Target, ferrous iron transport protein A from Eubacteriales: MQALTEIKPGESCTVKWMVTGARIAEWMEKHSITEGSRIRVIQNCMGDLIIGTEKEKVAVGREIAFRIKV
Starting binder, a nanobody of 126 residues: QVQLQESGGGLVQAGGSLRLSCAASGNISSIRTMGWYRQAPGKERELVASIRSNGRTIYADSVKGRFTISRDNAKNTVYLQMNSLKPEDTAVYYCAALRVEGTLDDGGFIGVELYWGQGTQVTVSS

Computed backbone of the complex, before any changes:
């Protein structure tokens, strides 16, 4: 089990669990990022991760990405 | 739109110093992070340093202890102080800015746009 920040650009992974506050968890769920979700790391952009879900591309700040285990 | 204007590049002897500047203009209220990338001939563009609006910084291992990034929020300008320069630091240095929208915290953003400057040449002679 590793943090999302350790996944190389171009690789996909499955979210195993997250440690976030309710407000951020709601945002993630709205964007299809929940336990069991398949996501692709597209780019590391000056510390933030650009990720792809089935529907869209979103950015996740480094501090939150560290709390997402895959 | 965000426009980035770099300055401060040039030719310097090994062991010397340069200070790069990058001024941002246009729609700058949503810029989350600014920083510097560099690209040497035949190599991929690499992150050198970045600074977030909250002051947090990231440095490439190859420049830690020699380069310092700083930000003047009043001027919307970032600086890269480059000390103890080596010939391997020779590259075109590009300013970059990450603009984001639709965020609540450090968690998630949509409307992610990455802007680049035109680049400034830094040449370190032996």
């Amino acid at each position: 089990m590793q943090a999302l920040t350790e996944i190389k650009p171009g690789e996909s992974c499955t979210v195993k669990w997250m440690v976030t506050g309710a407000r951020i968890a709601e945002w993630m769920e709205k964007h299809s990022i929940t336990e069991g979700s398949r996501i692709r790391v597209i780019q590391n952009c000056m510390g933030d991760l650009i990720i792809g879900t089935e529907k869209e591309k979103v950015a996740v700040g480094r501090e939150i990405a560290f709390r997402i285990k895959v | 739109q965000v426009q980035l204007q770099e300055s401060g590049g040039g030719l310097v002897q090994a062991g010397g110093s340069l200070r790069l500047s990058c001024a941002a203009s246009g729609n700058i209220s949503s810029i989350r992070t600014m920083g510097w990338y560099r690209q040497a001939p035949g190599k991929e563009r690499e992150l050198v340093a970045s600074i977030r609006s909250n002051g947090r910084t990231i440095y490439a291992d190859s420049v830690k202890g020699r380069f310092t990034i700083s930000r003047d929020n009043a001027k919307n300008t970032v600086y890269l102080q480059m000390n103890s320069l080596k010939p391997e630091d020779t590259a075109v240095y590009y300013c970059a800015a990450l603009r984001v929208e639709g965020t609540l915290d450090d968690g998630g953003f949509i409307g992610v746009e990455l802007y680049w400057g035109q680049g400034t040449q830094v040449t370190v002679s032996s």

Both chains are numbered sequentially, so the nanobody numbers follow no antibody scheme. Every structure here is a model, and every effect on binding is a computed estimate rather than a laboratory result.

The modelled site on the target has three parts. One is a helical face with Arg23, Ile24, Trp27 and His31, joined by Glu63 and Ile64 from another helix. The second is a pair of edges, Gln43 to Ile50 and Lys57 to Gly61, largely strand. The third is a loop where Met46 stands out.

In the starting model, the binder's Thr33, Tyr37, Leu47, Ser50 and Ala96 gathered around Met46. Arg32 and Arg52 paired with the target's Asp48, while Arg52 and Arg56 reached Glu63. The long CDR3 loop supplied Asp105, in a salt bridge with Arg23, and Gly107 and Phe109, whose backbones hydrogen-bonded to those of Gly61 and Ala59. Ile110 and Val112 covered Val58, Ile50 and Ala59.

## Round 1: Leu114Ser

This substitution near the end of CDR3 gave a poorer predicted binder, and the baseline stayed as it was. Leu114 had made only light contact with the target's Gln43, Cys45 and Met46. With serine there, the model no longer settled on a reliable arrangement. Losing a greasy side chain beside Cys45 and Met46 may be part of the reason.

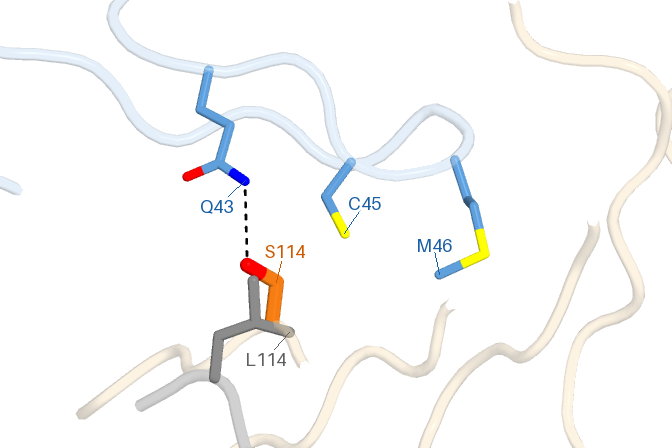
Leu114Ser beside the target's Gln43, Cys45 and Met46, with the old side chain in gray, the new one in orange and the target in blue. Dashes in these pictures mark polar contacts in a single prediction; the text counts only contacts that most of the models share.

## Round 2: Arg56Trp

Replacing this CDR2 arginine left the predicted binding about level, so the baseline was kept. Arg56 had formed a salt bridge with the target's Glu63; Trp56 lay against Arg62 and Glu63 instead. Broad aromatic contact probably made up for the lost charge pairing.

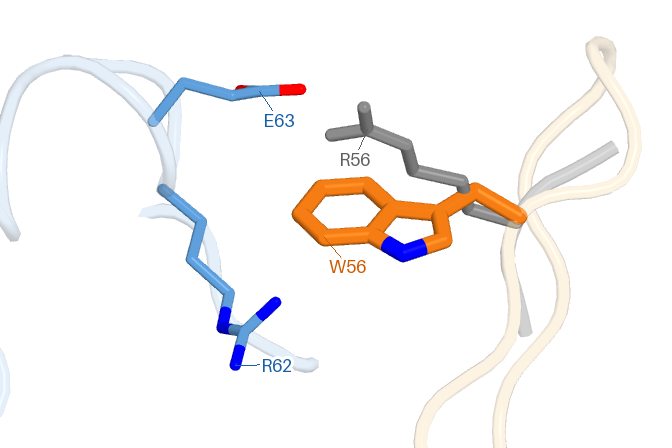
Arg56Trp with the target's Arg62 and Glu63.

## Round 3: Gly108Arg

At the tip of CDR3, arginine in place of glycine made the modelled interface deteriorate, and the substitution was dropped. Gly108 had lightly touched the target's Trp27 and Ala59. The arginine version produced no trustworthy pose, perhaps because a long, charged side chain suits that largely nonpolar spot badly.

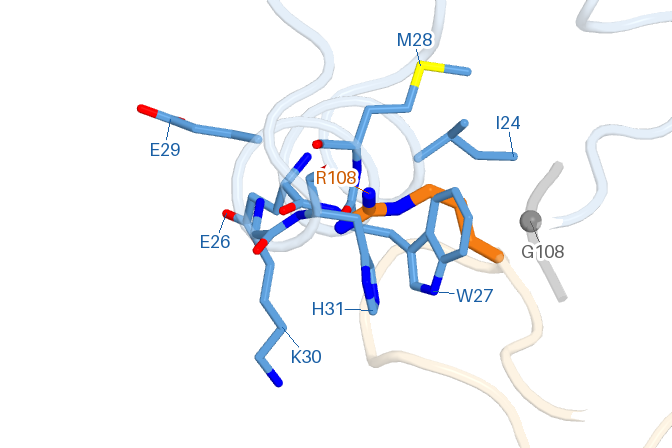
Gly108Arg, laid onto the earlier design's pose, near the target's Ile24, Glu26, Trp27, Met28, Glu29, Lys30 and His31.

## Round 4: Gly108Leu

Leucine at the same position was predicted to bind about as well as glycine, and the baseline did not change. Leu108 rested on the target's Trp27, and the binder's Val112 picked up contact with Val58. A nonpolar side chain appears compatible with Trp27, but the extra contact brought no predicted gain.

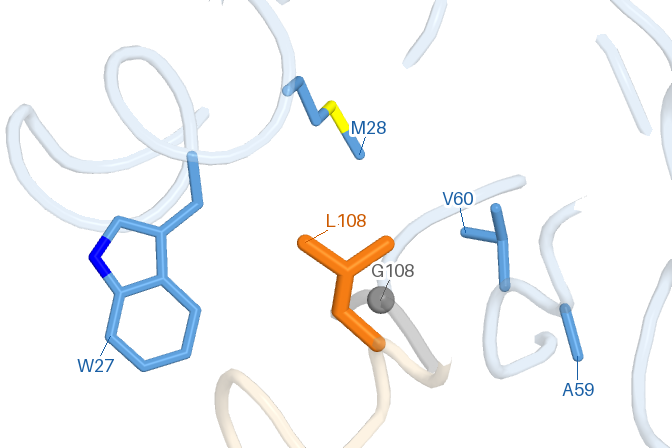
Gly108Leu with the target's Trp27, Met28, Ala59 and Val60.

## Round 5: Gly35Arg

This CDR1 substitution was predicted to bind more weakly and was not kept. Gly35 had just grazed the target's Met46. With arginine, the predicted complex lost its definition; a large, charged side chain probably had no comfortable place so close to Met46.

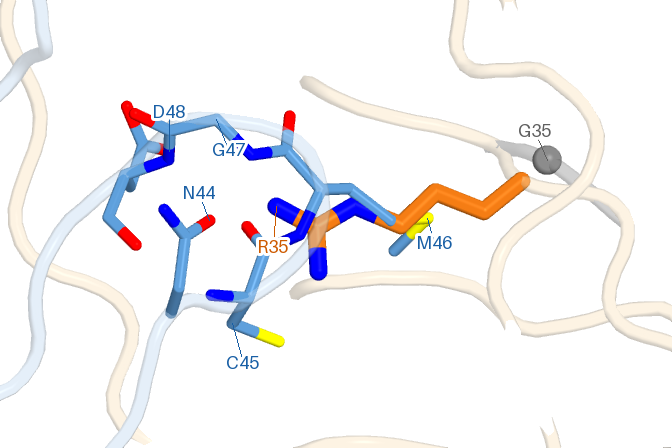
Gly35Arg, laid onto the earlier design's pose, near the target's Asn44, Cys45, Met46, Gly47 and Asp48.

## Round 6: Thr33Tyr

Also in CDR1, tyrosine for threonine brought a predicted loss, so Thr33 remained. The threonine had sat against the target's Met46. The larger tyrosine left the model without a dependable placement, which suggests that its bulk was unwelcome there.

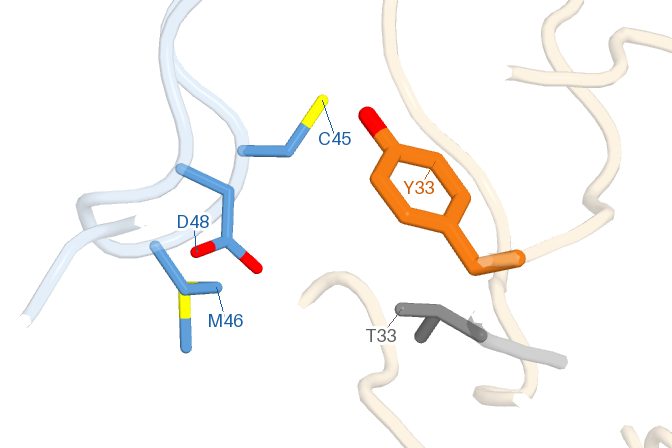
Thr33Tyr with the target's Cys45, Met46 and Asp48.

## Round 7: Ile110Ala

Trimming this CDR3 isoleucine to alanine left the modelled interaction essentially unchanged, and the baseline stood. Ile110 had covered the target's Val58. Ala110 kept only light contacts with Trp27, His31, Glu56, Lys57 and Val58, while the binder's Val112 moved onto Val58. That neighbouring contact may have offset the lost bulk.

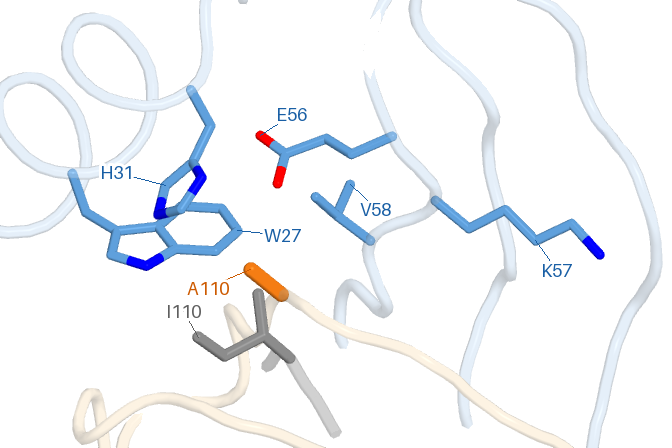
Ile110Ala with the target's Trp27, His31, Glu56, Lys57 and Val58.

## Round 8: Val112Pro

Proline near the end of CDR3 gave a better predicted binder and was carried forward. Val112 had contacted the target's Ile50 and Ala59; Pro112 covered those two plus Lys57 and Val58. Elsewhere, the side chain of Arg52 gained a hydrogen bond to the backbone of Gly47. The wider nonpolar contact plausibly helped, as might proline's rigidity.

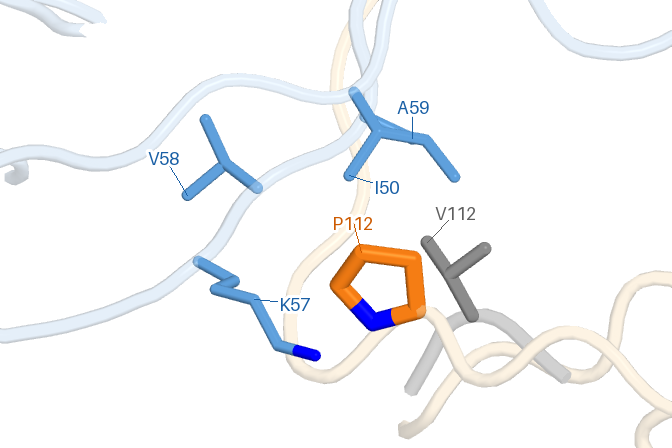
Val112Pro with the target's Ile50, Lys57, Val58 and Ala59.

## Round 9: Ile58Leu, Gly102Lys, Thr103Arg and Asp106Pro

Together, these four substitutions, one in CDR2 and three in CDR3, made the modelled interface improve, and all four joined the baseline. The clearest new contact came from Pro106, which covered the target's Ile24 and Trp27 where Asp106 had only brushed Ile24. A nonpolar residue fits that surface better than an acid, but the group's gain cannot be assigned to it alone. Leu58 touched Met46 and Gly47 as lightly as Ile58 had, and Lys102 and Arg103 made no steady contact. The backbone bond between Gly107 and the target's Gly61 disappeared.

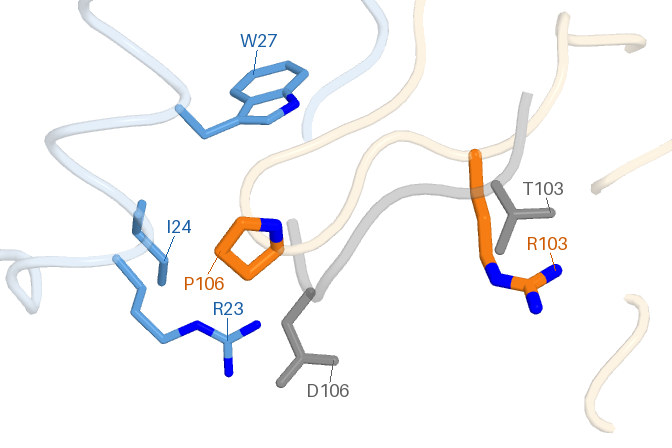
Asp106Pro and Thr103Arg near the target's Arg23, Ile24 and Trp27.

## Round 10: Arg32Leu, Asp105Gln, Phe109His and Pro112Trp

This set, one change in CDR1 and three in CDR3, caused a large predicted loss, and none was kept. In the baseline, Arg32 paired with the target's Asp48, Phe109 held its backbone bond to Ala59, and Pro112 covered Ile50 through Ala59. Asp105 now only skimmed Trp27. No credible pose emerged for the new combination. Leu32 could not have kept the charge pairing, but the four effects cannot be separated.

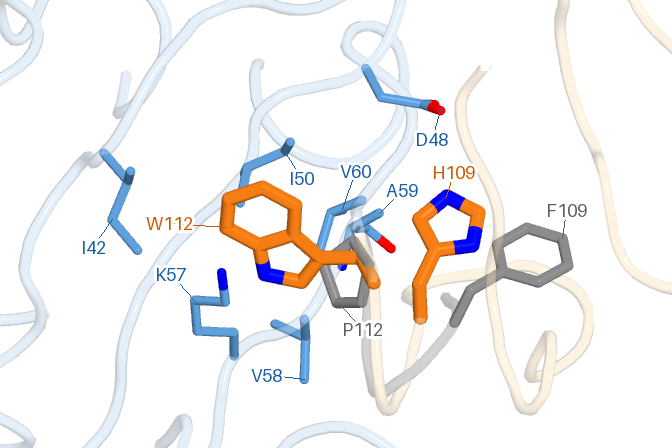
Pro112Trp and Phe109His, laid onto the earlier design's pose, near the target's Ile42, Asp48, Ile50, Lys57, Val58, Ala59 and Val60.

## Round 11: Arg52Leu, Leu98Asn, Pro106Phe and Pro112Val

With one substitution in CDR2 and three in CDR3, the design was predicted to bind far more weakly, and the baseline was retained. Arg52 had paired with the target's Asp48 and bonded to Gly47's backbone, Leu98 had covered Cys45, and the two prolines had covered nonpolar patches. The altered binder could not be placed with any assurance. Leucine cannot replace arginine's charge, though that is only one possible contributor.

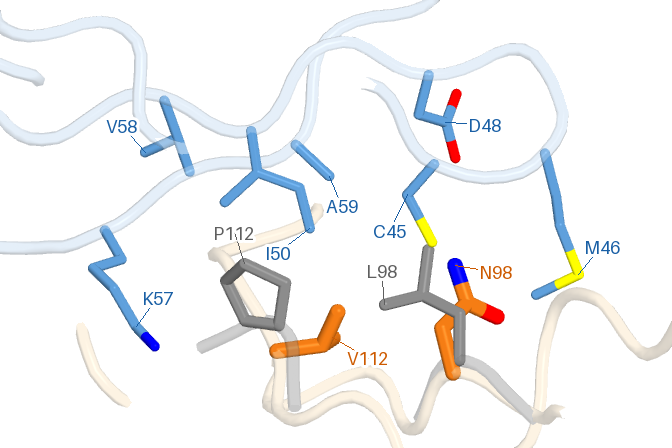
Pro112Val and Leu98Asn, laid onto the earlier design's pose, near the target's Cys45, Met46, Asp48, Ile50, Lys57, Val58 and Ala59.

## Round 12: Gly35Asn, Arg52Glu, Gly107Glu and Pro112Val

These changes across CDR1, CDR2 and CDR3 made a much poorer predicted binder and were all set aside. The binder shifted on the target. Glu52 paired with Arg62 instead of Asp48, and Glu107 bonded to Gly21's backbone. Arg32 left Asp48 for Glu63, close to the like-charged Arg62, while Thr33 and Tyr37 lost Met46. Asn35 only touched Cys45, and Val112 moved to Ala59 and Val60. Glutamate at 52 would be expected to repel Asp48, which may have encouraged the shift; the set does not show which change mattered most.

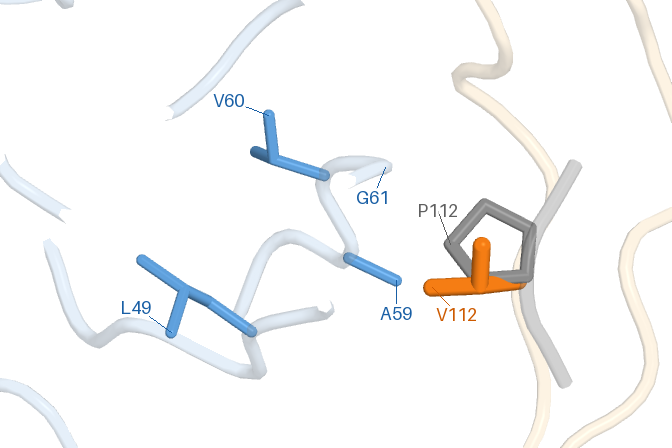
Pro112Val, with the old binder laid onto the new pose, near the target's Leu49, Ala59, Val60 and Gly61.

## Round 13: Gly108Ser

Serine at the CDR3 tip weakened the modelled interaction greatly, so Gly108 stayed. Ser108 did rest on the target's Trp27, and the side chain of Ser50 gained a bond to Met46's backbone. Against that, Gly111 lost its backbone bond with Lys57, and Pro112 lost contact with Val58. Those losses fit the direction of the result, but hardly account for its size.

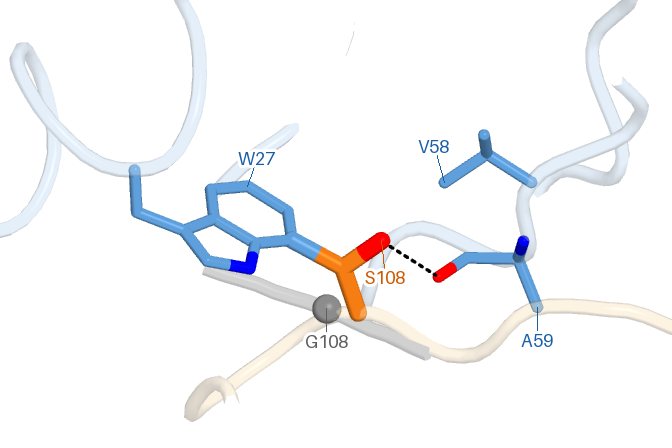
Gly108Ser with the target's Trp27, Val58 and Ala59.

## Round 14: Gly108Glu

Glutamate at this position also produced a large predicted loss and was rejected. Glycine's light contacts with the target's Trp27 and Ala59 gave way to an unresolved pose. An acidic side chain probably gains little from this mostly nonpolar spot.

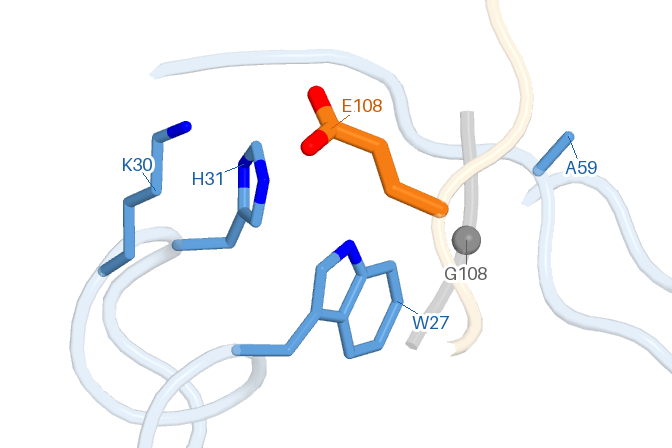
Gly108Glu with the target's Trp27, Lys30, His31 and Ala59.

## Round 15: Asp105Gly

Glycine in place of this CDR3 aspartate was predicted to bind more tightly, and it entered the baseline. Both residues only skimmed the target's Trp27, so the visible changes lay next door: Pro106's backbone bonded to Trp27, and Gly107 regained its backbone bond with Gly61. Glycine's flexibility may have let the loop make these bonds.

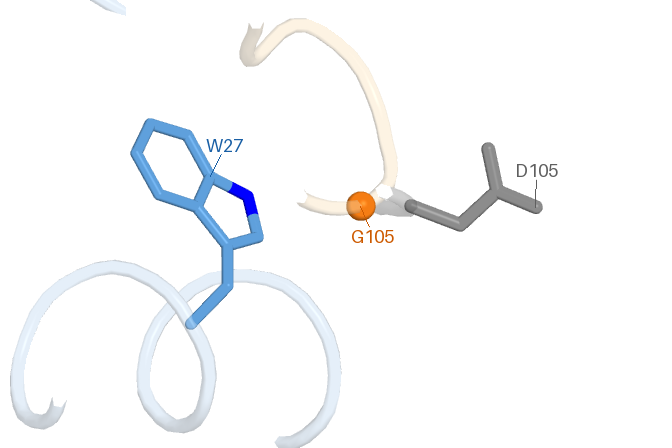
Asp105Gly beside the target's Trp27.

## Round 16: Gly107Leu

One step further along the loop, leucine for glycine brought a large predicted loss, and Gly107 was kept. Leu107 covered the target's Ile24 and Ile64, Arg56 paired with Glu63, and Ile110 reached His31. Yet the backbone bonds from 107 to Gly61 and from Pro106 to Trp27 were gone. The added side-chain contacts apparently did not compensate.

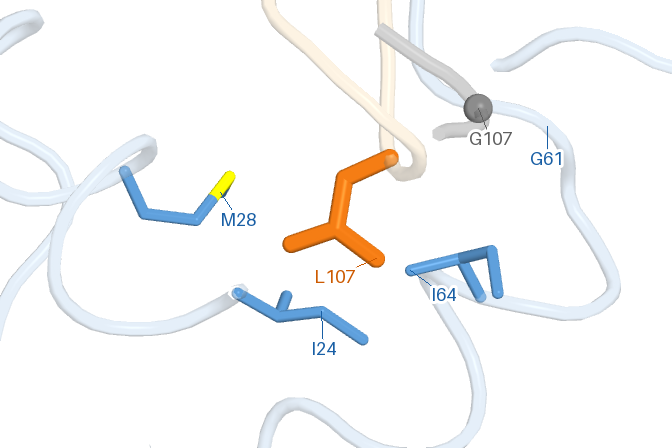
Gly107Leu with the target's Ile24, Met28, Gly61 and Ile64.

## Round 17: Ile28Thr, Arg32Tyr, Phe109Tyr and Pro112Ala

Two CDR1 and two CDR3 substitutions together made the modelled interface far worse, and the baseline stood. Ile28 had no steady target contact, but Arg32 paired with Asp48, Phe109 held Ala59 through its backbone, and Pro112 covered Ile50 through Ala59. The new version gave no firm binding arrangement. Tyr32 lacks the positive charge that matched Asp48, though the blame cannot be divided.

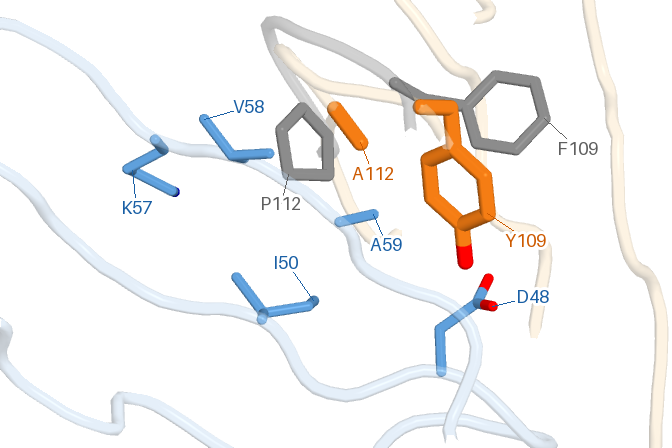
Phe109Tyr and Pro112Ala, laid onto the earlier design's pose, near the target's Asp48, Ile50, Lys57, Val58 and Ala59.

## Round 18: Arg56Ser

Serine at this CDR2 position left predicted binding about the same and was not adopted. In the current baseline Arg56 no longer had a steady target contact, and neither did Ser56. With no contact to lose, little change would be expected.

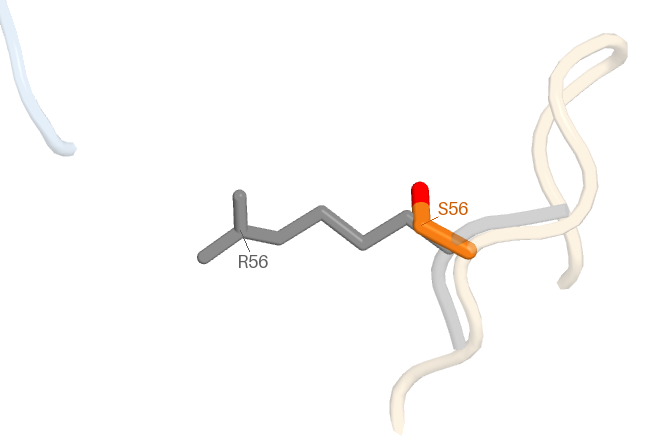
Arg56Ser, with no target residue close enough to be drawn.

## The best design

The strongest prediction belonged to the round 15 design, carrying Ile58Leu, Gly102Lys, Thr103Arg, Asp105Gly, Asp106Pro and Val112Pro. It was a far better predicted binder than the starting nanobody.

Best design: QVQLQESGGGLVQAGGSLRLSCAASGNISSIRTMGWYRQAPGKERELVASIRSNGRTLYADSVKGRFTISRDNAKNTVYLQMNSLKPEDTAVYYCAALRVEKRLGPGGFIGPELYWGQGTQVTVSS

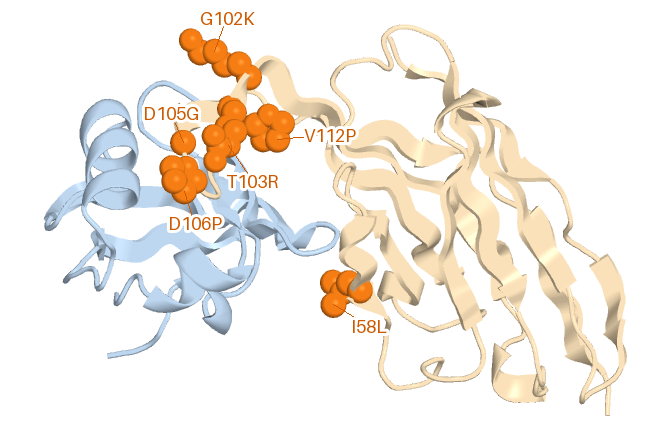
The whole complex, with the target in pale blue, the binder in pale orange and the side chains changed from the start shown as orange spheres.

## What this target wants from a binder

The predictions favor a compact, nonpolar cover over Met46. Thr33 did better than tyrosine there, and Gly35 better than arginine. Nearby, Leu114 outperformed serine. Around the target's Asp48, positive charge at 32 and 52 looks sensible, although every replacement at those positions was tested alongside others.

Along Ile50 to Ala59, proline at 112 is the best-supported choice: it beat valine in a direct comparison, while the later alternatives were tested only in groups. Nonpolar contact from Pro106 with Ile24 and Trp27 also looks useful, but its own share of the gain is unknown.

The CDR3 tip needs care. Glycine was favored over aspartate at 105 and over leucine at 107, in keeping with a loop that holds the target through its backbone. At 108, arginine, serine and glutamate all lowered the prediction, whereas leucine was tolerated in the starting design; polar or charged side chains are best avoided there. Positions 56 and 110 look more forgiving: Arg56 accepted tryptophan or serine, and Ile110 accepted alanine, with little predicted change, though each was tried in only one or two backgrounds.